Scientist: What is the target, and where does the antibody sit on it?

Colleague: It is a fibrinogen C-terminal domain-containing protein from a viral metagenome, possibly just one domain of it. The site combines a short helical stretch, the loop after it and neighbouring strands. All structures here are computed, and each change in binding reflects how a prediction rates that variant's interface, with nothing measured.

Scientist: The target sequence is: MSRGAGRGNVIIDSLPDNKYKVSDVDNAGDPEYCGFLHASGGWYIIEITGGTEYRYAKGDADYATNWTGRAELSYGYYSETF

The starting antibody Fv is: VH: EVQLQESGPSLVKPSQTLSLTCSVTGDSISDYGWSWIRKFPGNKLEYMGYIDLNGGTDYHPSLKSRISITRDTSKNQYYLQLNSVTTEDTATYYCARKSGDYWGQGTSVTVSS VL: DIVLTQSPATLSVTPGDSVSLSCRASQSVGLRLHWYQQKSHESPRLLIKYAKTLLSGIPSRFSGSGSGTDFTLSINSVETEDFGMYFCQQGDSDPFTFGGGTKLEIK

Modelled complex:
Amino acid sequence: MSRGAGRGNVIIDSLPDNKYKVSDVDNAGDPEYCGFLHASGGWYIIEITGGTEYRYAKGDADYATNWTGRAELSYGYYSETF
Amino acid sequence: EVQLQESGPSLVKPSQTLSLTCSVTGDSISDYGWSWIRKFPGNKLEYMGYIDLNGGTDYHPSLKSRISITRDTSKNQYYLQLNSVTTEDTATYYCARKSGDYWGQGTSVTVSS
Amino acid sequence: DIVLTQSPATLSVTPGDSVSLSCRASQSVGLRLHWYQQKSHESPRLLIKYAKTLLSGIPSRFSGSGSGTDFTLSINSVETEDFGMYFCQQGDSDPFTFGGGTKLEIK
């Protein structure tokens, strides 16, 4: 997963982010995608456009199906998704 | 290769319900989102709405009271139902994958007495 | 609704010319602006997604630029197969909307 220069959104160093673990990364194109999975089956996926714009989708179940269809999900800002 | 094909009536009377089917081959519709888009006379395009891979729907606000998009994953088809049509609903109707990379060939629908 | 304004409405050119088509959004859509081509009696064909990303199989003479509210589709050395309608579409905010289109025609 790529991040913008000088932007420190380090998900793994916050307590809520430590509840989710990275499961899949698609960095072959633009947008890029990074999928996170919680032990309970909850998930979120980050869509990164132009290497600088982050949007989020989340769900409570069916991570594998939603990861497969990641390009088709409805992505919103962090505050709109969580 | 993914292919989409619209089917349904080409002529519908005012006040009736327009029902269209999109048949999809090459992918399972349960893995993607799917849209209905129409083109009016005069080359104006309208994004009518979509059904997402989880079965949730989103509709254009001007159509929300009379549109329904549904799917049947066992037949690999999804559907448009547009109630109470008027002559203003005359258009070419397209089914498409939500990302826009695959489209059906379009079906021309005329609403006339 | 986000209004997308495309200009010019018609662009008449000779094959070999290079052209730019404009799409302006009434509010920012970030990079969530897509370009379609539609030829007579055909379905729309996605050329560019997310402002700048060329779809597989689309000739490299097509390119996109811009972000926010001001976007450009460029065609370097137009070929006869490129004539037709071009639409922009925003996928940032519901309802998704299309621009009114630019007709690219032979001079």

How do they meet?

Colleague: Numbering runs sequentially along each chain. HC and LC mark the antibody's heavy and light chains, and residues without a prefix are the target's. HC CDR-H3 gathers around E72, while CDR-H2 reaches N66, L73 and S74. The LC covers E47, T49, E53 and R55. This is our first baseline.

Scientist: What does HC S99->R do?

Colleague: Predicted binding is about the same. The CDR-H3 serine hydrogen-bonds to E72, whereas arginine forms a salt bridge with it and rests against A71. One polar contact seems simply to substitute for another, and the baseline keeps serine.

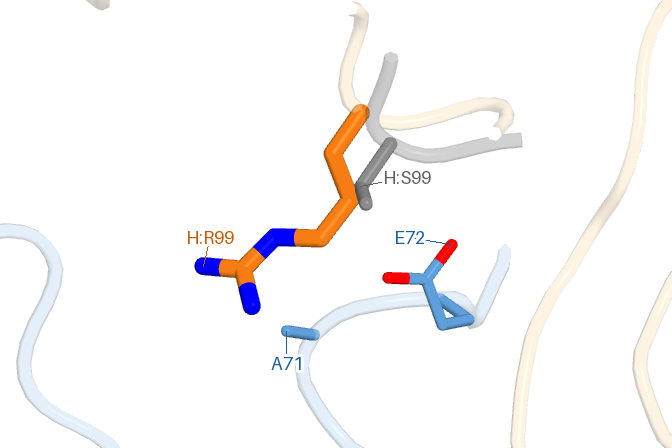
HC S99->R beside A71 and E72, with the old side chain gray, the new one orange and target residues blue. Throughout, dashed lines are the polar contacts of just the one model drawn; a bond that most other predictions lack is treated as absent in the text.

Scientist: And HC Y50->I, in CDR-H2?

Colleague: It scores level with the baseline and is not kept. Isoleucine cannot make tyrosine's hydrogen bond to S74, but HC K98 gains one to the L73 backbone, which may compensate.

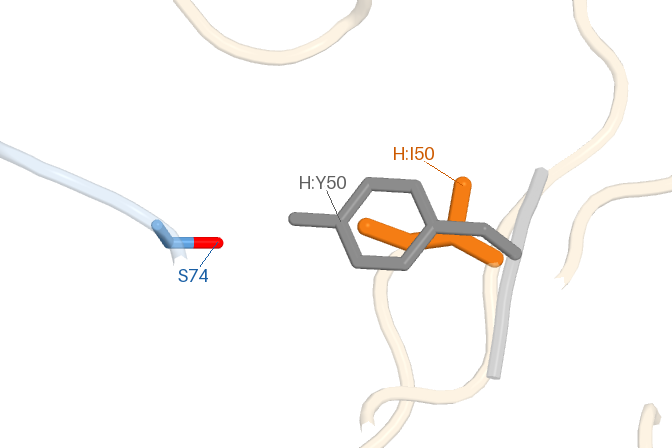
HC Y50->I near S74.

Scientist: What about HC G33->V/LC P95->D?

Colleague: It scores about the same, though that is doubtful because the complex has no reliable pose. The CDR-H1 glycine only grazes E72, and the CDR-L3 proline has no lasting contact. I cannot say what their replacements touch, and neither is kept.

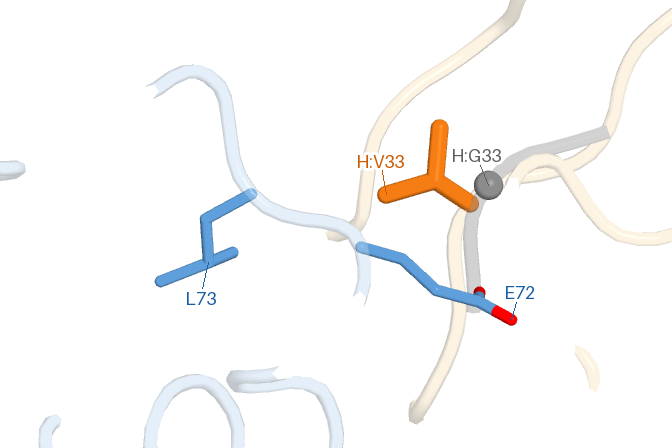
HC G33->V with E72 and L73.

Scientist: How does HC G56->K/LC G30->Y fare?

Colleague: It is expected to enhance affinity and becomes the baseline. In CDR-L1, glycine hardly reaches E53, while tyrosine lies against E53 and Y77 and hydrogen-bonds to the latter. The CDR-H2 lysine, like the glycine before it, has no steady contact. The ring's added surface is a plausible cause, but the two replacements are not separated.

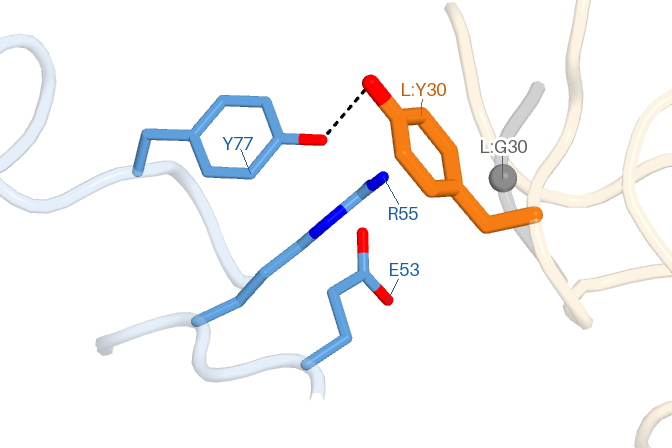
LC G30->Y with E53, R55 and Y77.

Scientist: Next, HC D31->E/HC L53->P?

Colleague: Predicted binding is much stronger, so both carry forward. The longer CDR-H1 glutamate settles against T65 and T68, where aspartate only brushed the helix, and its backbone hydrogen-bonds to that of G69. In CDR-H2, proline exchanges leucine's contacts with T65 and N66 for G69 and E72, keeping L73. HC D52 now engages L73 and the S74 backbone, although HC N54 loses its bond to N66. Proline's rigidity may seat the loop better, but either replacement could contribute.

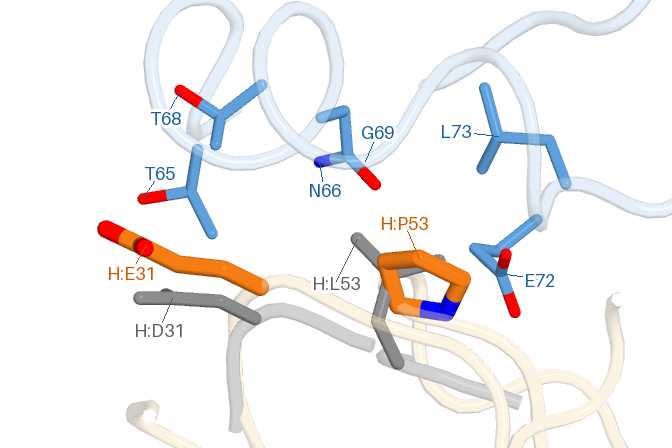
HC D31->E/HC L53->P with T65, N66, T68, G69, E72 and L73.

Scientist: What happens with HC G33->A/HC P53->L?

Colleague: This design scores far below the baseline. Alanine keeps glycine's backbone bond to E72 and adds some packing. Leucine, however, shifts from G69 and E72 toward N66, and HC D52 lets go of L73 and S74. That fits a role for proline in shaping the loop, though the added methyl may also matter.

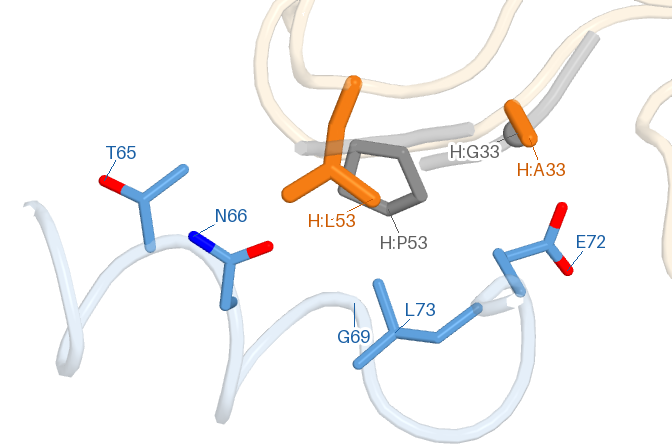
HC G33->A/HC P53->L with N66, G69, E72 and L73.

Scientist: And HC Y32->N alone?

Colleague: It is expected to be a stronger binder and is the new baseline. Both side chains lie against E72 from CDR-H1, and LC D92 loses a backbone bond to R55, so the contacts do not explain the gain. Perhaps a smaller polar residue fits more easily beside the glutamate.

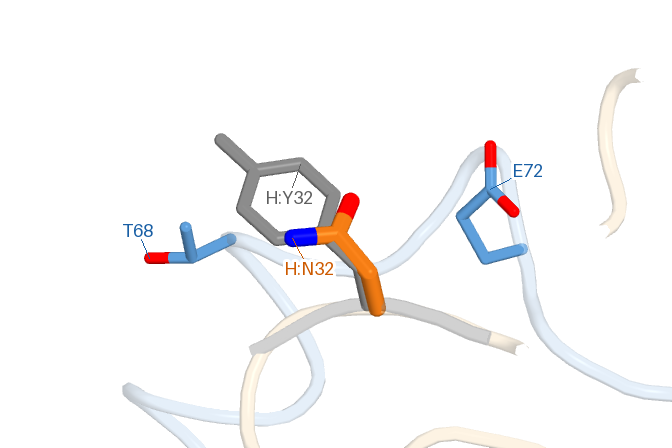
HC Y32->N with T68 and E72.

Scientist: What comes of HC Y50->S/HC K98->R?

Colleague: The pair scores above the baseline and replaces it. Serine gives up tyrosine's contacts with S74. The CDR-H3 arginine keeps lysine's hold on E72 and the L73 backbone, and also packs against and hydrogen-bonds to S74. HC K56 and HC D58 now bond to that serine too. Removing the ring may open room for these polar partners, while arginine offers more hydrogen-bond donors, but their separate effects are unknown.

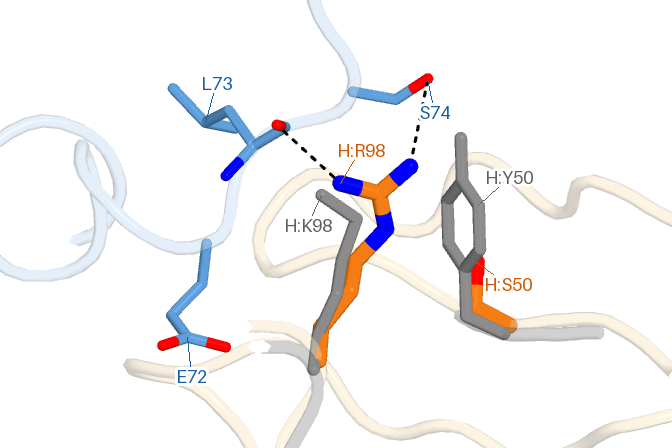
HC Y50->S/HC K98->R with E72, L73 and S74.

Scientist: How about HC G33->S/HC R98->K?

Colleague: Predicted binding is much weaker. Serine presses against E72 and bonds to its backbone, in place of glycine's main-chain bond. Lysine still bonds to E72 and S74 but loses arginine's packing and its link to L73. HC D52 also detaches from L73 and S74, so the fit around that loop appears disturbed.

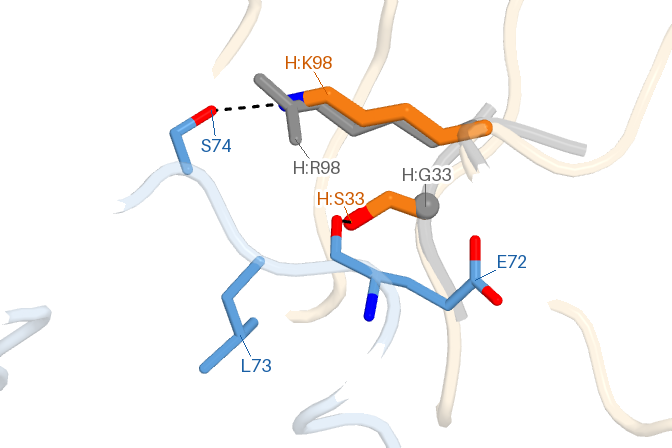
HC G33->S/HC R98->K with E72, L73 and S74.

Scientist: And HC E31->F/HC R98->K?

Colleague: It is expected to reduce affinity. Phenylalanine retains glutamate's contact with T68 and adds T65. Lysine loses S74, as does HC K56, and HC R97 loses its salt bridge to E72. The thinner polar network may be responsible, though phenylalanine could share the blame.

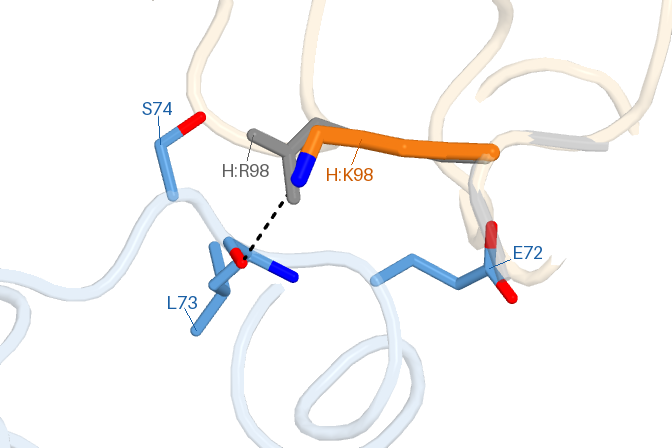
HC R98->K with E72, L73 and S74.

Scientist: What does HC G33->S/HC N54->I give?

Colleague: It scores far below the baseline, with no trustworthy pose to read new contacts from. In the baseline, the CDR-H2 asparagine touches W43 and N66 and hydrogen-bonds to the K58 backbone, which an isoleucine side chain cannot do. Serine might also crowd E72 where glycine leaves space.

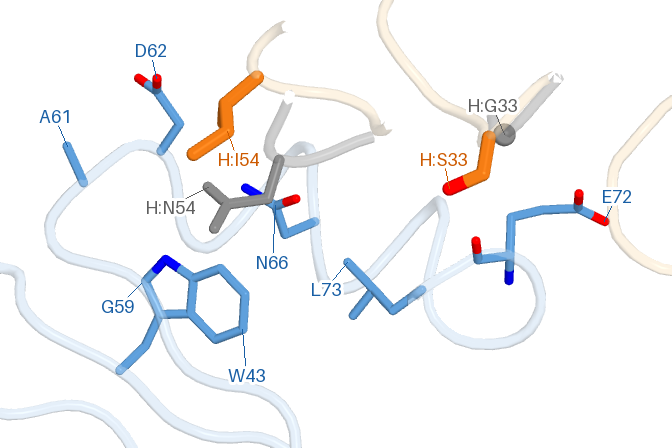
HC G33->S/HC N54->I laid onto the earlier design's pose, with W43, N66, E72 and L73.

Scientist: And HC D52->Y/LC L31->F?

Colleague: This is expected to be a much weaker binder. Tyrosine still touches L73 and S74 but lacks aspartate's bond to the S74 backbone. Beside it, HC P53 loses G69, and HC N54 loses W43 and K58. In CDR-L1, phenylalanine keeps leucine's contact with T49 and adds G50. I suspect the tyrosine displaces CDR-H2, though its effect is not isolated.

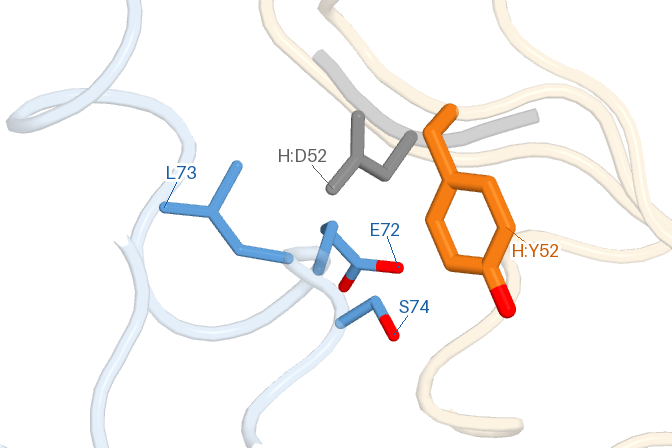
HC D52->Y with E72, L73 and S74.

Scientist: What about HC P53->D?

Colleague: That single replacement is expected to reduce affinity sharply. Aspartate touches only L73, losing G69 and E72. It removes proline's constraint on the loop and puts a negative charge near E72, and either could hurt.

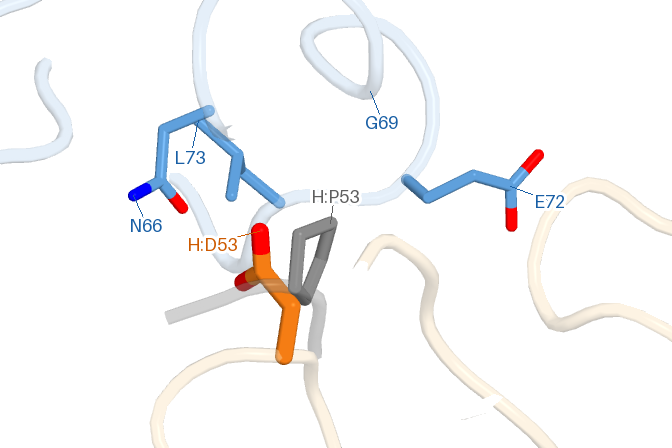
HC P53->D with N66, G69, E72 and L73.

Scientist: And HC T57->I?

Colleague: Predicted binding is essentially unchanged, so threonine stays. Neither residue makes steady contact from this CDR-H2 position. A salt bridge appears between LC R32 and E53, without evident benefit.

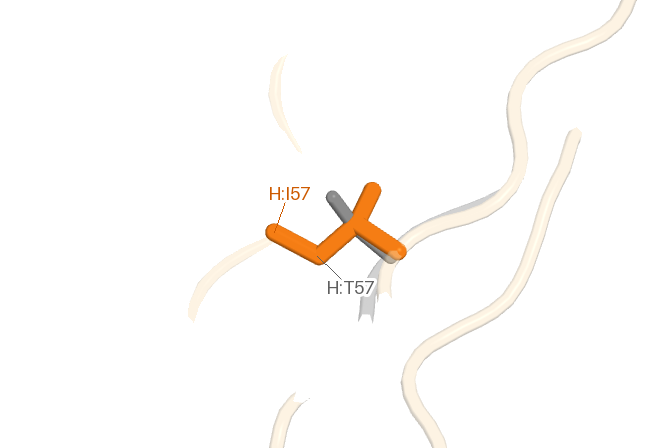
HC T57->I, with no target residue close enough to be drawn.

Scientist: How does HC S30->M/LC R32->I do?

Colleague: It scores far below the baseline, and its pose is too uncertain to interpret. The CDR-H1 serine only skims T65, but the CDR-L1 arginine forms a salt bridge with E47. Isoleucine cannot pair with that charge, which may outweigh removing a positive charge from beside R55. Methionine's part is unknown.

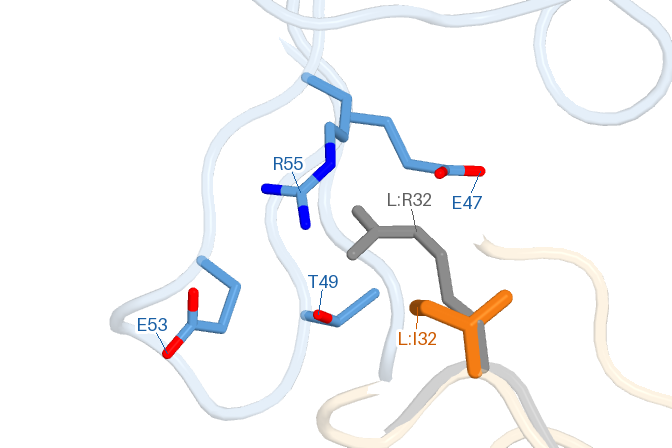
LC R32->I laid onto the earlier design's pose, with E47, T49, E53 and R55.

Scientist: And HC P53->F/HC R98->K?

Colleague: Predicted binding is far weaker, again without a dependable pose. Proline and arginine both touch E72 and L73 in the baseline. A bulky ring may not fit in proline's place, and lysine offers fewer donors around S74.

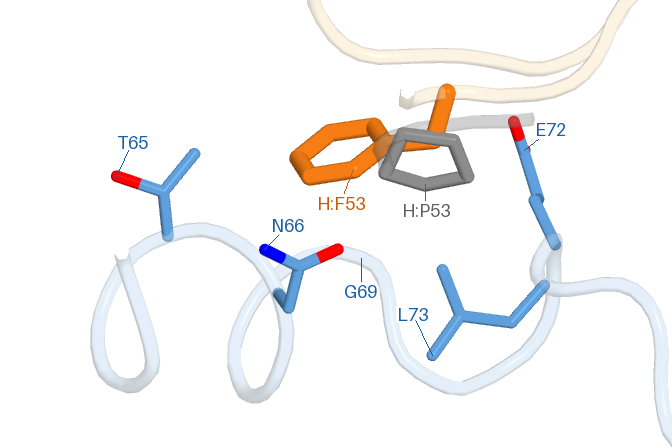
HC P53->F with N66, G69, E72 and L73.

Scientist: Which design is best overall?

Colleague: The one carrying HC D31->E/HC Y32->N/HC Y50->S/HC L53->P/HC G56->K/HC K98->R/LC G30->Y. It has a confidently modelled interface and is expected to be a much stronger binder than the start.

Its sequence is: VH: EVQLQESGPSLVKPSQTLSLTCSVTGDSISENGWSWIRKFPGNKLEYMGSIDPNGKTDYHPSLKSRISITRDTSKNQYYLQLNSVTTEDTATYYCARRSGDYWGQGTSVTVSS VL: DIVLTQSPATLSVTPGDSVSLSCRASQSVYLRLHWYQQKSHESPRLLIKYAKTLLSGIPSRFSGSGSGTDFTLSINSVETEDFGMYFCQQGDSDPFTFGGGTKLEIK

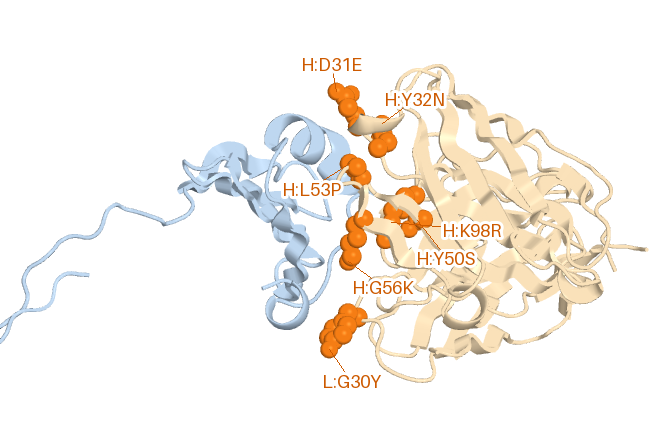
The whole final complex, with the target pale blue, the binder pale orange and side chains that differ from the start as orange spheres.

Scientist: So what does this target want from a binder?

Colleague: The predictions favor a close, largely polar fit around E72, L73 and S74. HC R97 supplies a positive charge for E72, and HC R98, HC D52, HC K56 and HC D58 supply hydrogen bonds to S74. Along the helix they favor compact proline at HC 53 and asparagine over tyrosine at HC 32, the two preferences backed by single replacements.

Paired replacements give less certain support to glutamate at HC 31, glycine at HC 33, a small residue at HC 50 and asparagine at HC 54. On the other side, they favor LC Y30 reaching Y77 and LC R32 pairing with E47. Avoid an acid at HC 53, and be wary of bulky rings at HC 52 or HC 53, any side chain at HC 33, and lysine in place of HC R98.